# Substitutions in a minibinder against a pentapeptide repeat protein

## The starting design

The starting design is a 70-residue helical minibinder. Its target is a pentapeptide repeat-containing protein from Cyanophyceae, possibly a single domain of it. All structures and changes in binding described here are computed, not measured.

Target sequence: MRWANLKEKDLSGRKMVSANLSNADLSDSFLHQVNLENANLFRANLFRANLLEANLRGANLQEANLVGADLSGADLSGANLQGAKIGAGNRIMVKLTAAKLTGTILPDGSKHS

Starting binder: MSKKERLQKKLIKMKREFQKIVFKTKDRKLYRKLSDKISEIIDEAIEKVKNDKEIEEVKLKLLKLVSQYL

A model of the two together, with the target as the first chain:
Amino acid sequence: MRWANLKEKDLSGRKMVSANLSNADLSDSFLHQVNLENANLFRANLFRANLLEANLRGANLQEANLVGADLSGADLSGANLQGAKIGAGNRIMVKLTAAKLTGTILPDGSKHS
Amino acid sequence: MSKKERLQKKLIKMKREFQKIVFKTKDRKLYRKLSDKISEIIDEAIEKVKNDKEIEEVKLKLLKLVSQYL
């Protein structure tokens, strides 16, 4: 599924453990409660993706576009967000309310405790 | 889990449930419009809600909103 065009698709609740979605276009997609544990989302476009309560444990989100994404309640434990886009300038444009960030590598490369 | 975290989780689940209802209409313009309105209401509530009674008031507000279009 590398380079897949999944723009505006409903993938909610799907089991996509370890899926290779590198460079996929997932913009404006509906990903509620999707299981993307250990998925490869390297450079994926998640612009305005709705990821409420998604399982992203250990996922590779390096250089992904997360601007406008809603990750409220998502499990990002151990995920790698190094280089991910989460805003413009000083403005944070990703929602992380109640997200689990234990061991997450943040966009600047630092590790969340 | 703190009281704040419990209330936030309830509101996040409510956001999911209402956005799913609207998404199933398959009208993408309507989904975008209502999903944004649902998010606005829930995100405000996350900052302000102090108890379960106020969560029920948010639910009623969302039901009224959605019923206007569905």
């Amino acid at each position: 599924m590398r380079w897949a065009n999944l723009k505006e698709k409903d993938l909610s609740g799907r089991k996509m453990v370890s899926a290779n979605l590198s460079n996929a276009d997932l913009s404006d997609s509906f990903l509620h409660q999707v299981n993307l544990e250990n998925a490869n989302l390297f450079r994926a476009n998640l612009f305005r993706a709705n990821l409420l309560e998604a399982n992203l444990r250990g996922a590779n989100l390096q250089e992904a576009n997360l601007v406008g994404a809603d990750l409220s309640g998502a499990d990002l434990s151990g995920a790698n967000l190094q280089g991910a886009k989460i805003g413009a300038g000083n403005r944070i444009m990703v929602k992380l309310t109640a997200a689990k960030l234990t061991g997450t590598i943040l966009p600047d490369g630092s590790k969340h405790s | 889990m703190s009281k704040k975290e419990r209330l936030q989780k309830k509101l996040i689940k409510m956001k999911r449930e209402f956005q799913k209802i609207v998404f199933k209409t398959k009208d993408r313009k309507l989904y975008r419009k209502l999903s944004d309105k649902i998010s606005e209401i829930i995100d405000e509530a996350i900052e302000k809600v102090k108890n379960d009674k106020e969560i029920e008031e948010v639910k009623l507000k969302l039901l009224k909103l959605v019923s206007q279009y569905l």

Two binder helices lie against the target's loops. On helix 1, Ile12 packs against the target's Glu53, Ser72 and Thr97, and Phe23 against its Asp10 and Phe30. Between them, Gln19 hydrogen-bonds to the target's Asn50, while Lys15 and Arg16 form salt bridges with its Asp70 and Glu53, respectively. Helix 2 adds bridges from Arg28 to the target's Glu8, Arg32 to its Asp28, and Asp43 to its Lys95.

Each variant makes two binder substitutions in the baseline, the best design so far, and is compared with it. Paired substitutions share an outcome, so explanations are inferences.

## Tyrosine in place of Lys20, valine in place of Ile46

Predicted binding is essentially unchanged, and the baseline stays. On helix 1, Lys20 touches only the target's Phe30; tyrosine also reaches its His32 and Asp10, hydrogen-bonding to the latter. On helix 2, the shorter valine nearly loses the target's Thr97. Gain and loss may cancel.

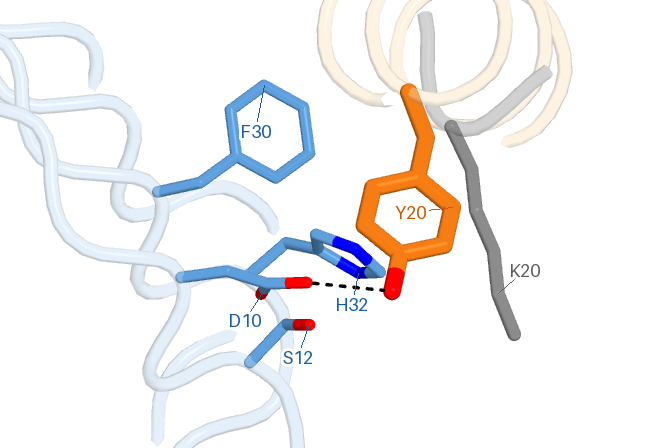
Tyrosine (orange) in place of Lys20 (gray), with the target's Asp10, Phe30 and His32 (blue). Here and below, any dashes link polar atoms that lie close in one sampled model; the description keeps to bonds found in a majority of the models.

## Serine in place of Phe23, methionine in place of Ser39

The predicted effect is negative, and the binder cannot be placed reliably. Serine removes the ring that covers the target's Asp10 and Phe30. That seems the likelier cost, since Ser39 on helix 2 only grazes the target's Lys95.

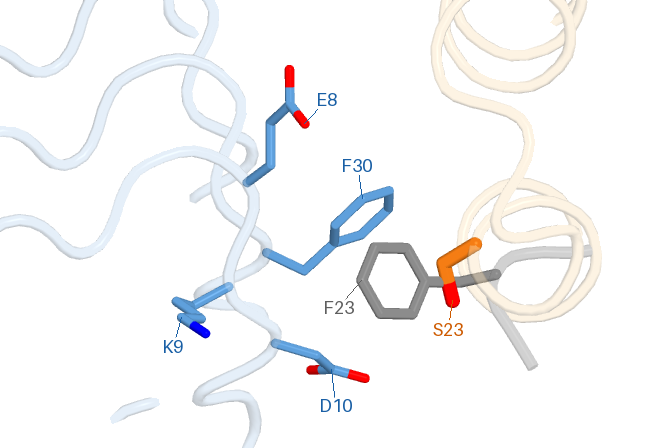
Serine in place of Phe23, near the target's Asp10 and Phe30.

## Asparagine in place of both Gln8 and Ile12

This pair is predicted to weaken binding, leaving the docking uncertain. Gln8 on helix 1 merely brushes the target's Thr97 and Ala98. Ile12 is more engaged, and a polar amide may substitute poorly for its hydrocarbon surface.

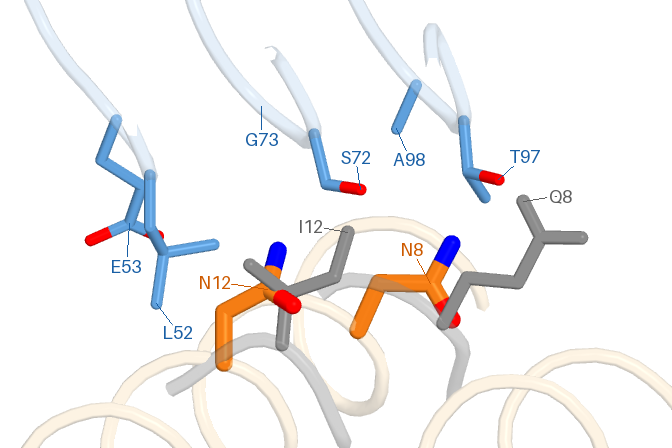
Asparagines in place of Gln8 and Ile12, near the target's Glu53, Ser72 and Thr97.

## Methionine in place of Ile12, serine in place of Gln19

Binding is predicted to weaken. Methionine keeps the target's Glu53 and Ser72 but loses its Thr97. Serine rests against the target's Phe30, apparently too short to make glutamine's hydrogen bond to Asn50.

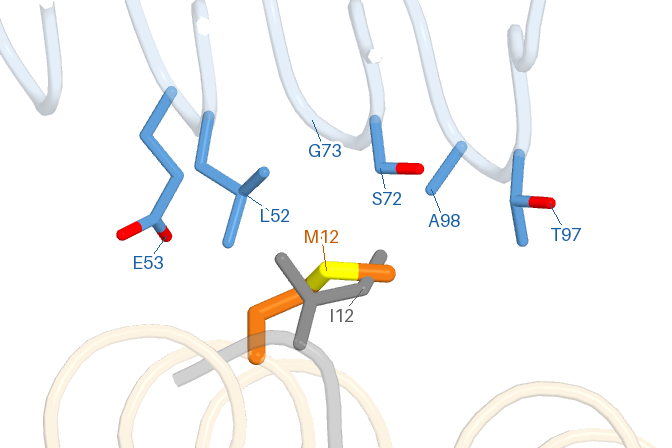
Methionine in place of Ile12, beside the target's Glu53, Ser72 and Thr97.

## Phenylalanine in place of Arg16, leucine in place of Phe23

Here the predicted effect is negative. Phe16 still packs on the target's His32 and Gln33 but cannot form a salt bridge with its Glu53. Leu23 retains the target's Phe30 and loses Asp10, suggesting that it covers less than a flat ring does.

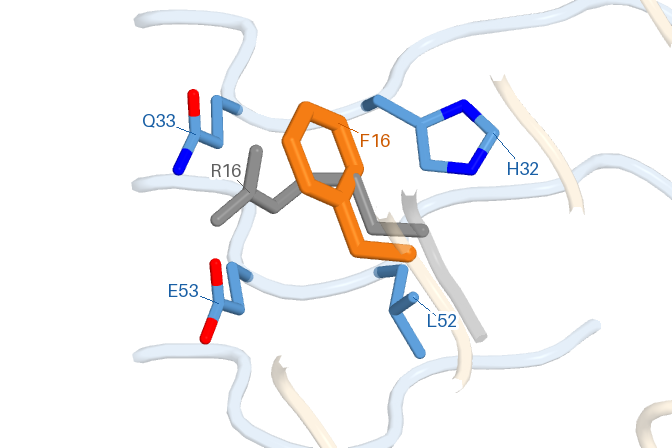
Phenylalanine in place of Arg16, beside the target's His32, Gln33 and Glu53.

## Threonine in place of Gln8, lysine in place of Arg32

No clear change in binding is predicted, so neither substitution is kept. Threonine stays at the fringe of the interface. Lysine packs on the target's Asp28 and moves the salt bridge to its Glu8. With acidic partners nearby, either positive side chain seems workable.

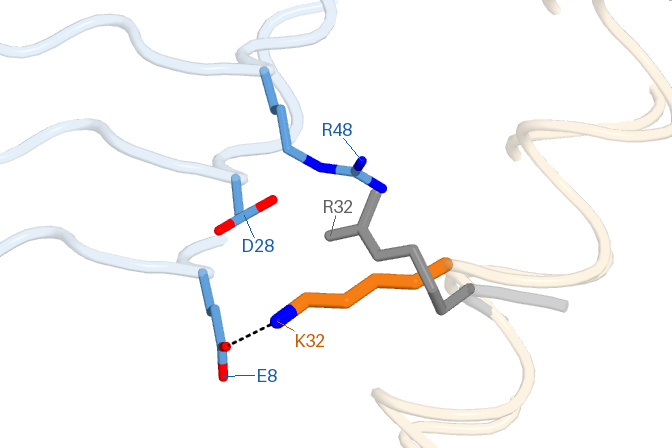
Lysine in place of Arg32, with the target's Glu8, Asp28 and Arg48.

## Isoleucine in place of Gln8, tyrosine in place of Lys20

These substitutions are predicted to strengthen binding, and both enter the baseline. Tyrosine again packs on the target's Phe30 and Asp10, adding a hydrogen bond to Asp10 that Lys20 lacks. Elsewhere, Arg16 gains packing on the target's Leu52, and Arg32 on its Arg48. Ile8, like glutamine, hardly meets the target. Tyrosine is the visible improvement, but it brought no net gain alongside Val46, so it cannot take sole credit.

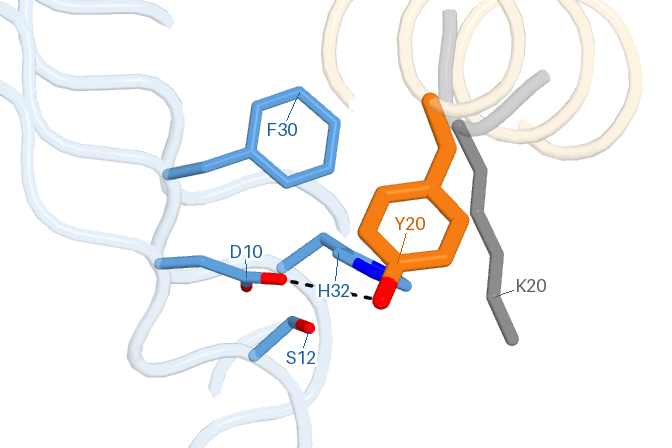
Tyrosine in place of Lys20, with the target's Asp10 and Phe30.

## Asparagine in place of Arg16, valine in place of Phe23

The predicted effect is strongly negative. Asparagine preserves arginine's packing and trades the salt bridge to the target's Glu53 for a hydrogen bond. The small valine loses the target's Lys9. The disturbance appears to spread: despite some new packing elsewhere, Ile12 leaves the target's Leu52 and Glu53, and Tyr20 loses its hydrogen bond.

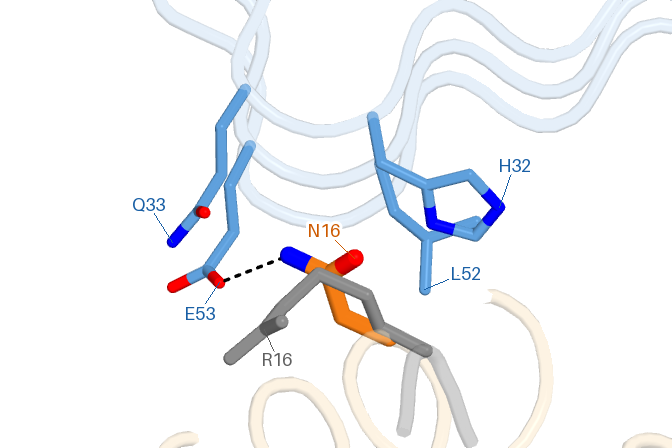
Asparagine in place of Arg16, near the target's His32, Leu52 and Glu53.

## Alanine in place of Ile8, asparagine in place of Arg32

This variant is predicted to weaken binding sharply. Neither new residue keeps a lasting contact. Ile8 has little to lose, whereas Arg32 gives up its bridge to the target's Asp28 and its packing on Arg48. Asparagine probably lacks both the charge and the reach.

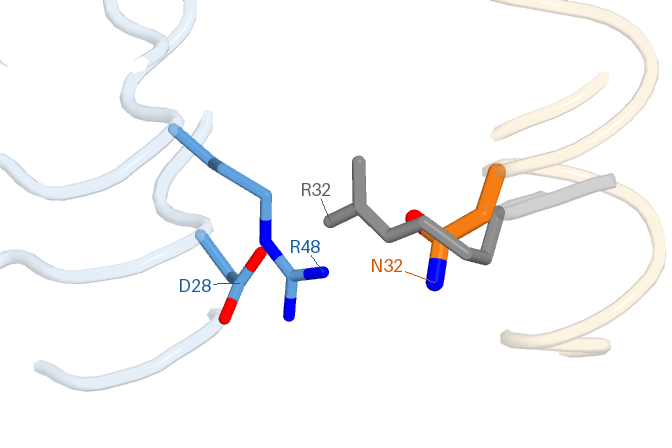
Asparagine in place of Arg32, with the target's Asp28 and Arg48.

## Leucine in place of Phe23, methionine in place of Arg32

Predicted binding weakens greatly, and no dependable arrangement emerges. Leucine removes the ring lying on the target's Lys9, Asp10 and Phe30. Methionine is long but has no charge to pair with the target's Asp28. Either loss could matter.

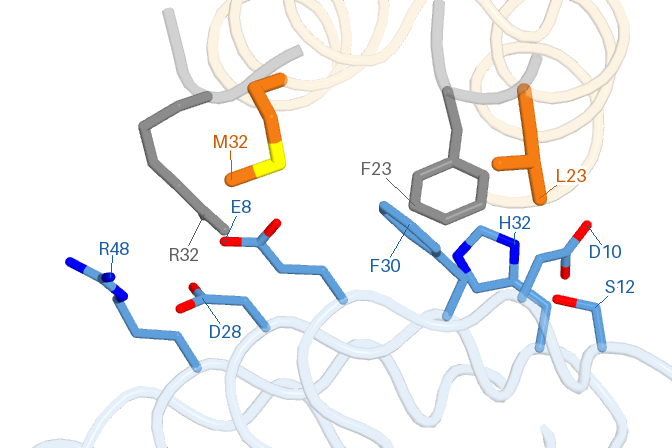
Leucine in place of Phe23 and methionine in place of Arg32, near the target's Asp10, Asp28 and Phe30.

## Arginine in place of Lys15, threonine in place of Ile46

The predicted effect is large and negative, with the binder's position unresolved. Lys15 packs on the target's Leu52 and bridges to its Asp70, close to its positive Lys95. Arginine keeps the charge, but its broader tip may fit poorly. Threonine also shrinks the nonpolar surface available to the target's Thr97.

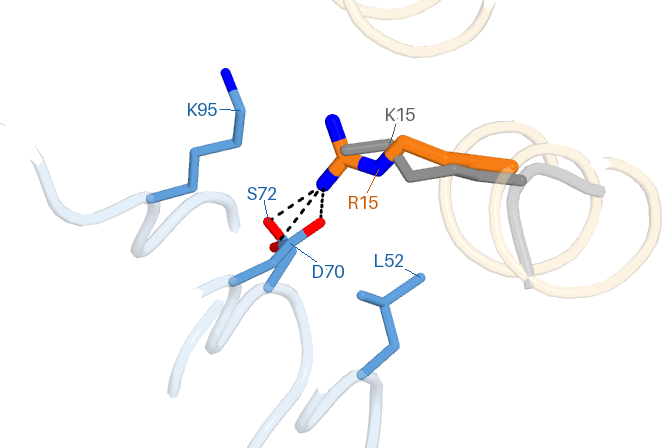
Arginine in place of Lys15, near the target's Leu52, Asp70 and Lys95.

## Tryptophan in place of Arg32, glutamine in place of Asp43

Weaker binding is predicted. Tryptophan packs on the target's Asp28 without pairing with its charge. Glutamine gives up the bridge to the target's Lys95 and only skims Thr97. Added bulk does not seem to replace these ion pairs.

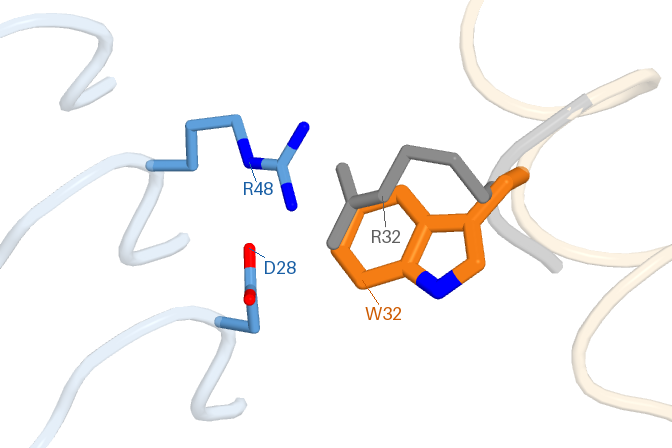
Tryptophan in place of Arg32, beside the target's Asp28 and Arg48.

## Glutamine in place of Ile12, leucine in place of Asp43

Together these are predicted to weaken binding severely, and the model finds no trustworthy placement. Glutamine puts a polar group where isoleucine packs on the target's Leu52, Glu53 and Ser72. Leucine leaves the target's Lys95 without its acidic partner.

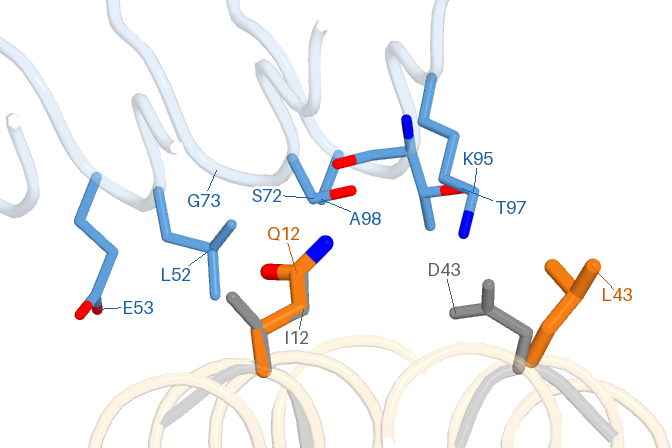
Glutamine in place of Ile12 and leucine in place of Asp43, laid onto the earlier design's pose near the target's Glu53, Ser72 and Lys95.

## Glutamate in place of both Ile12 and Arg32

The predicted effect is strongly negative, and the docking is again uncertain. In the baseline's arrangement, Glu12 would face the target's Glu53, and Glu32 its Asp28. Repulsion between like charges is plausible at both sites.

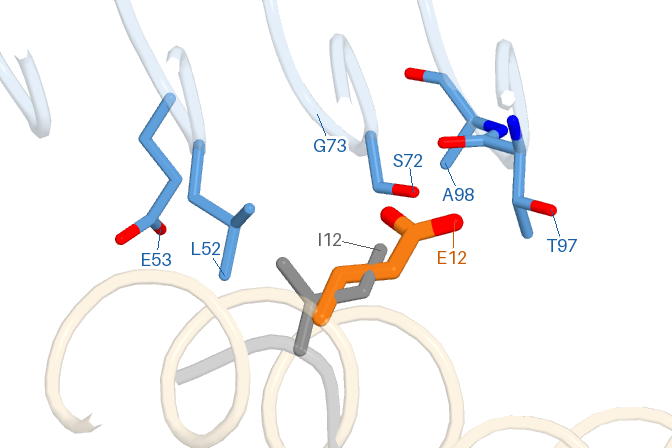
Glutamate in place of Ile12, laid onto the earlier design's pose near the target's Leu52, Glu53 and Ser72.

## Proline in place of Tyr20, tryptophan in place of Phe23

This combination is predicted to weaken binding. Tryptophan keeps phenylalanine's contacts, adds the target's Glu8 and hydrogen-bonds to its Asp10. Proline packs on the target's Phe30 and His32 but loses tyrosine's hold on Asp10. Because proline lacks a backbone NH, it may distort helix 1 and mask any benefit from tryptophan.

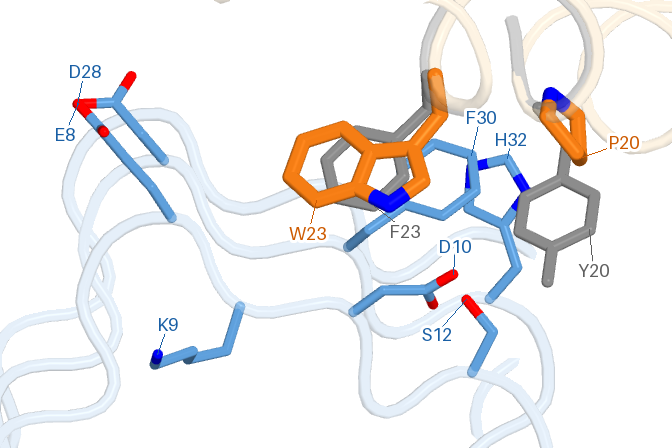
Proline in place of Tyr20 and tryptophan in place of Phe23, with the target's Glu8, Asp10 and Phe30.

## Arginine in place of Ile8, aspartate in place of Arg16

Binding is predicted to weaken markedly, with no reliable model of the complex. Arg8 adds charge at the interface's edge. Aspartate reverses the charge facing the target's Glu53, which could turn attraction into repulsion.

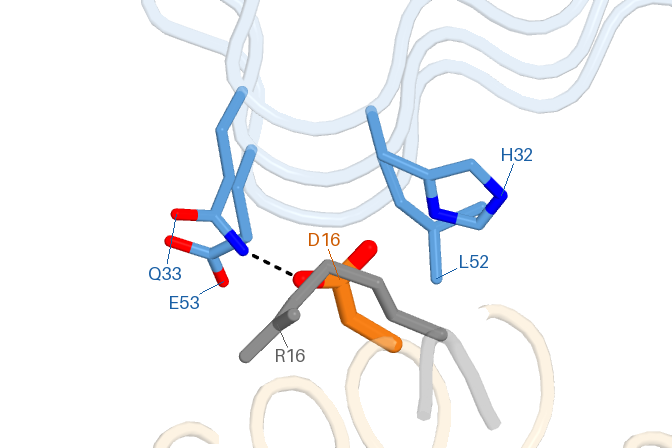
Aspartate in place of Arg16, near the target's His32, Gln33 and Glu53.

## Glutamate in place of Lys10, alanine in place of Arg16

The predicted effect is strongly positive, and both substitutions are carried forward. Binder position 10, on helix 1, has no persistent target contact before or after. Alanine keeps packing on the target's His32 and Leu52 but loses Gln33 and the bridge to Glu53, while Ile12 loses the target's Leu52.

These contacts do not explain the gain. Alanine favors helices and may fit more easily, and glutamate may help stabilize the lysine-rich helix. The bridge from Arg16 appears dispensable, so its loss alone is unlikely to explain the earlier results at this position.

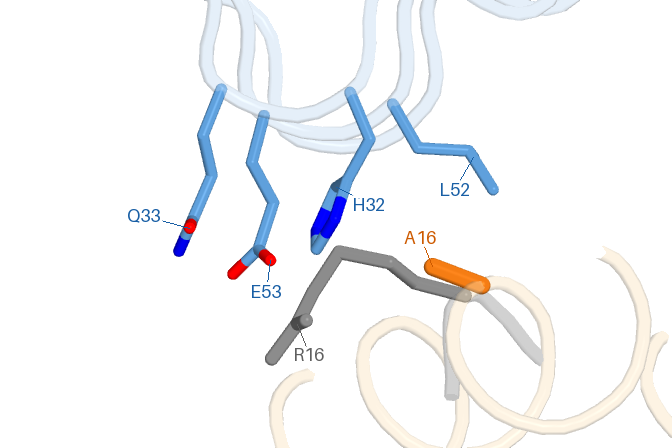
Alanine in place of Arg16, with the target's His32, Leu52 and Glu53.

## Serine in place of Tyr20, leucine in place of Asp43

Much weaker binding is predicted. Serine still touches the target's Phe30 but loses both packing and hydrogen bonding with Asp10. Leucine abandons the bridge to the target's Lys95 and finds no stable partner. Helices 1 and 2 thus each lose a polar attachment.

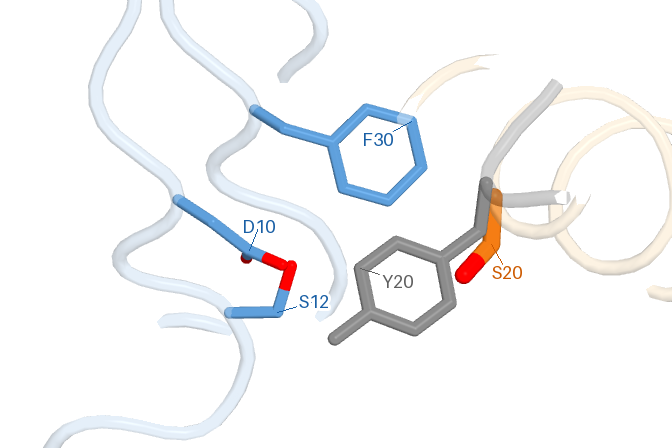
Serine in place of Tyr20, near the target's Asp10 and Phe30.

## Leucine in place of Ile8, isoleucine in place of Phe23

This pair is predicted to weaken binding substantially, leaving the binder's placement in doubt. The change at position 8 is conservative and peripheral. Phe23, however, spans the target's Glu8, Lys9, Asp10 and Phe30, a patch that isoleucine probably cannot cover.

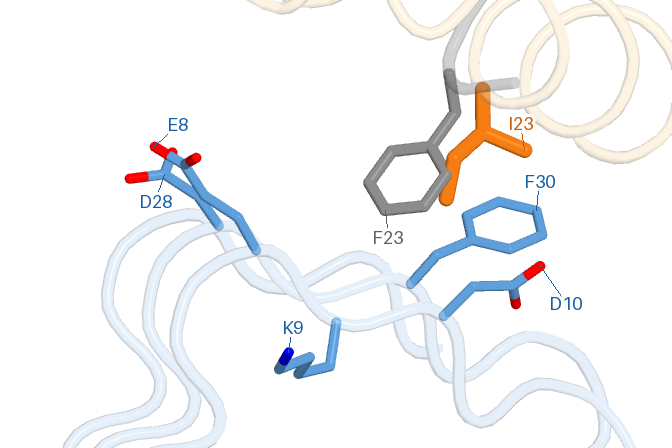
Isoleucine in place of Phe23, near the target's Glu8, Lys9, Asp10 and Phe30.

## The best design

The best design carries Ile8, Glu10, Ala16 and Tyr20. It is predicted to bind far more strongly than the starting design, and its interface is modelled with confidence. Its Lys13 now forms a salt bridge with the target's Glu53, the former partner of Arg16.

Final binder: MSKKERLIKELIKMKAEFQYIVFKTKDRKLYRKLSDKISEIIDEAIEKVKNDKEIEEVKLKLLKLVSQYL

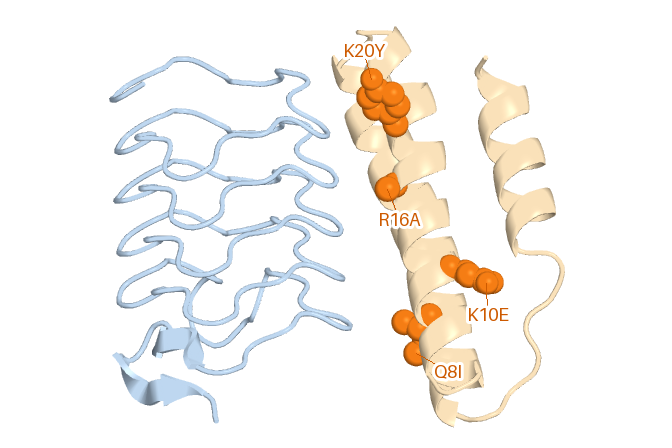
The whole final complex, with the target pale blue, the binder pale orange and side chains that differ from the start as orange spheres.

## What this target wants from a binder

The predictions favor aromatic side chains on helix 1 over the target's Asp10 and Phe30: phenylalanine at binder position 23 and hydrogen-bonding tyrosine at 20. Along that helix, they favor isoleucine at 12, small alanine at 16 against the target's His32 and Leu52, and glutamine at 19 to reach its Asn50.

They also favor complementary charges: lysine at 15 for the target's Asp70, arginine or lysine at 32 near its Asp28 and Glu8, and aspartate at 43 for its Lys95. Arg28 and Ile46 supply further packing, while Ile8 and Glu10 accompany predicted gains without a clear interface role.

Although no substitution is tested alone, the predictions argue against smaller, nonaromatic residues at 23, polar residues at 12, uncharged residues at 32 or 43, proline within helix 1, and acidic side chains facing the target's Glu53 or Asp28.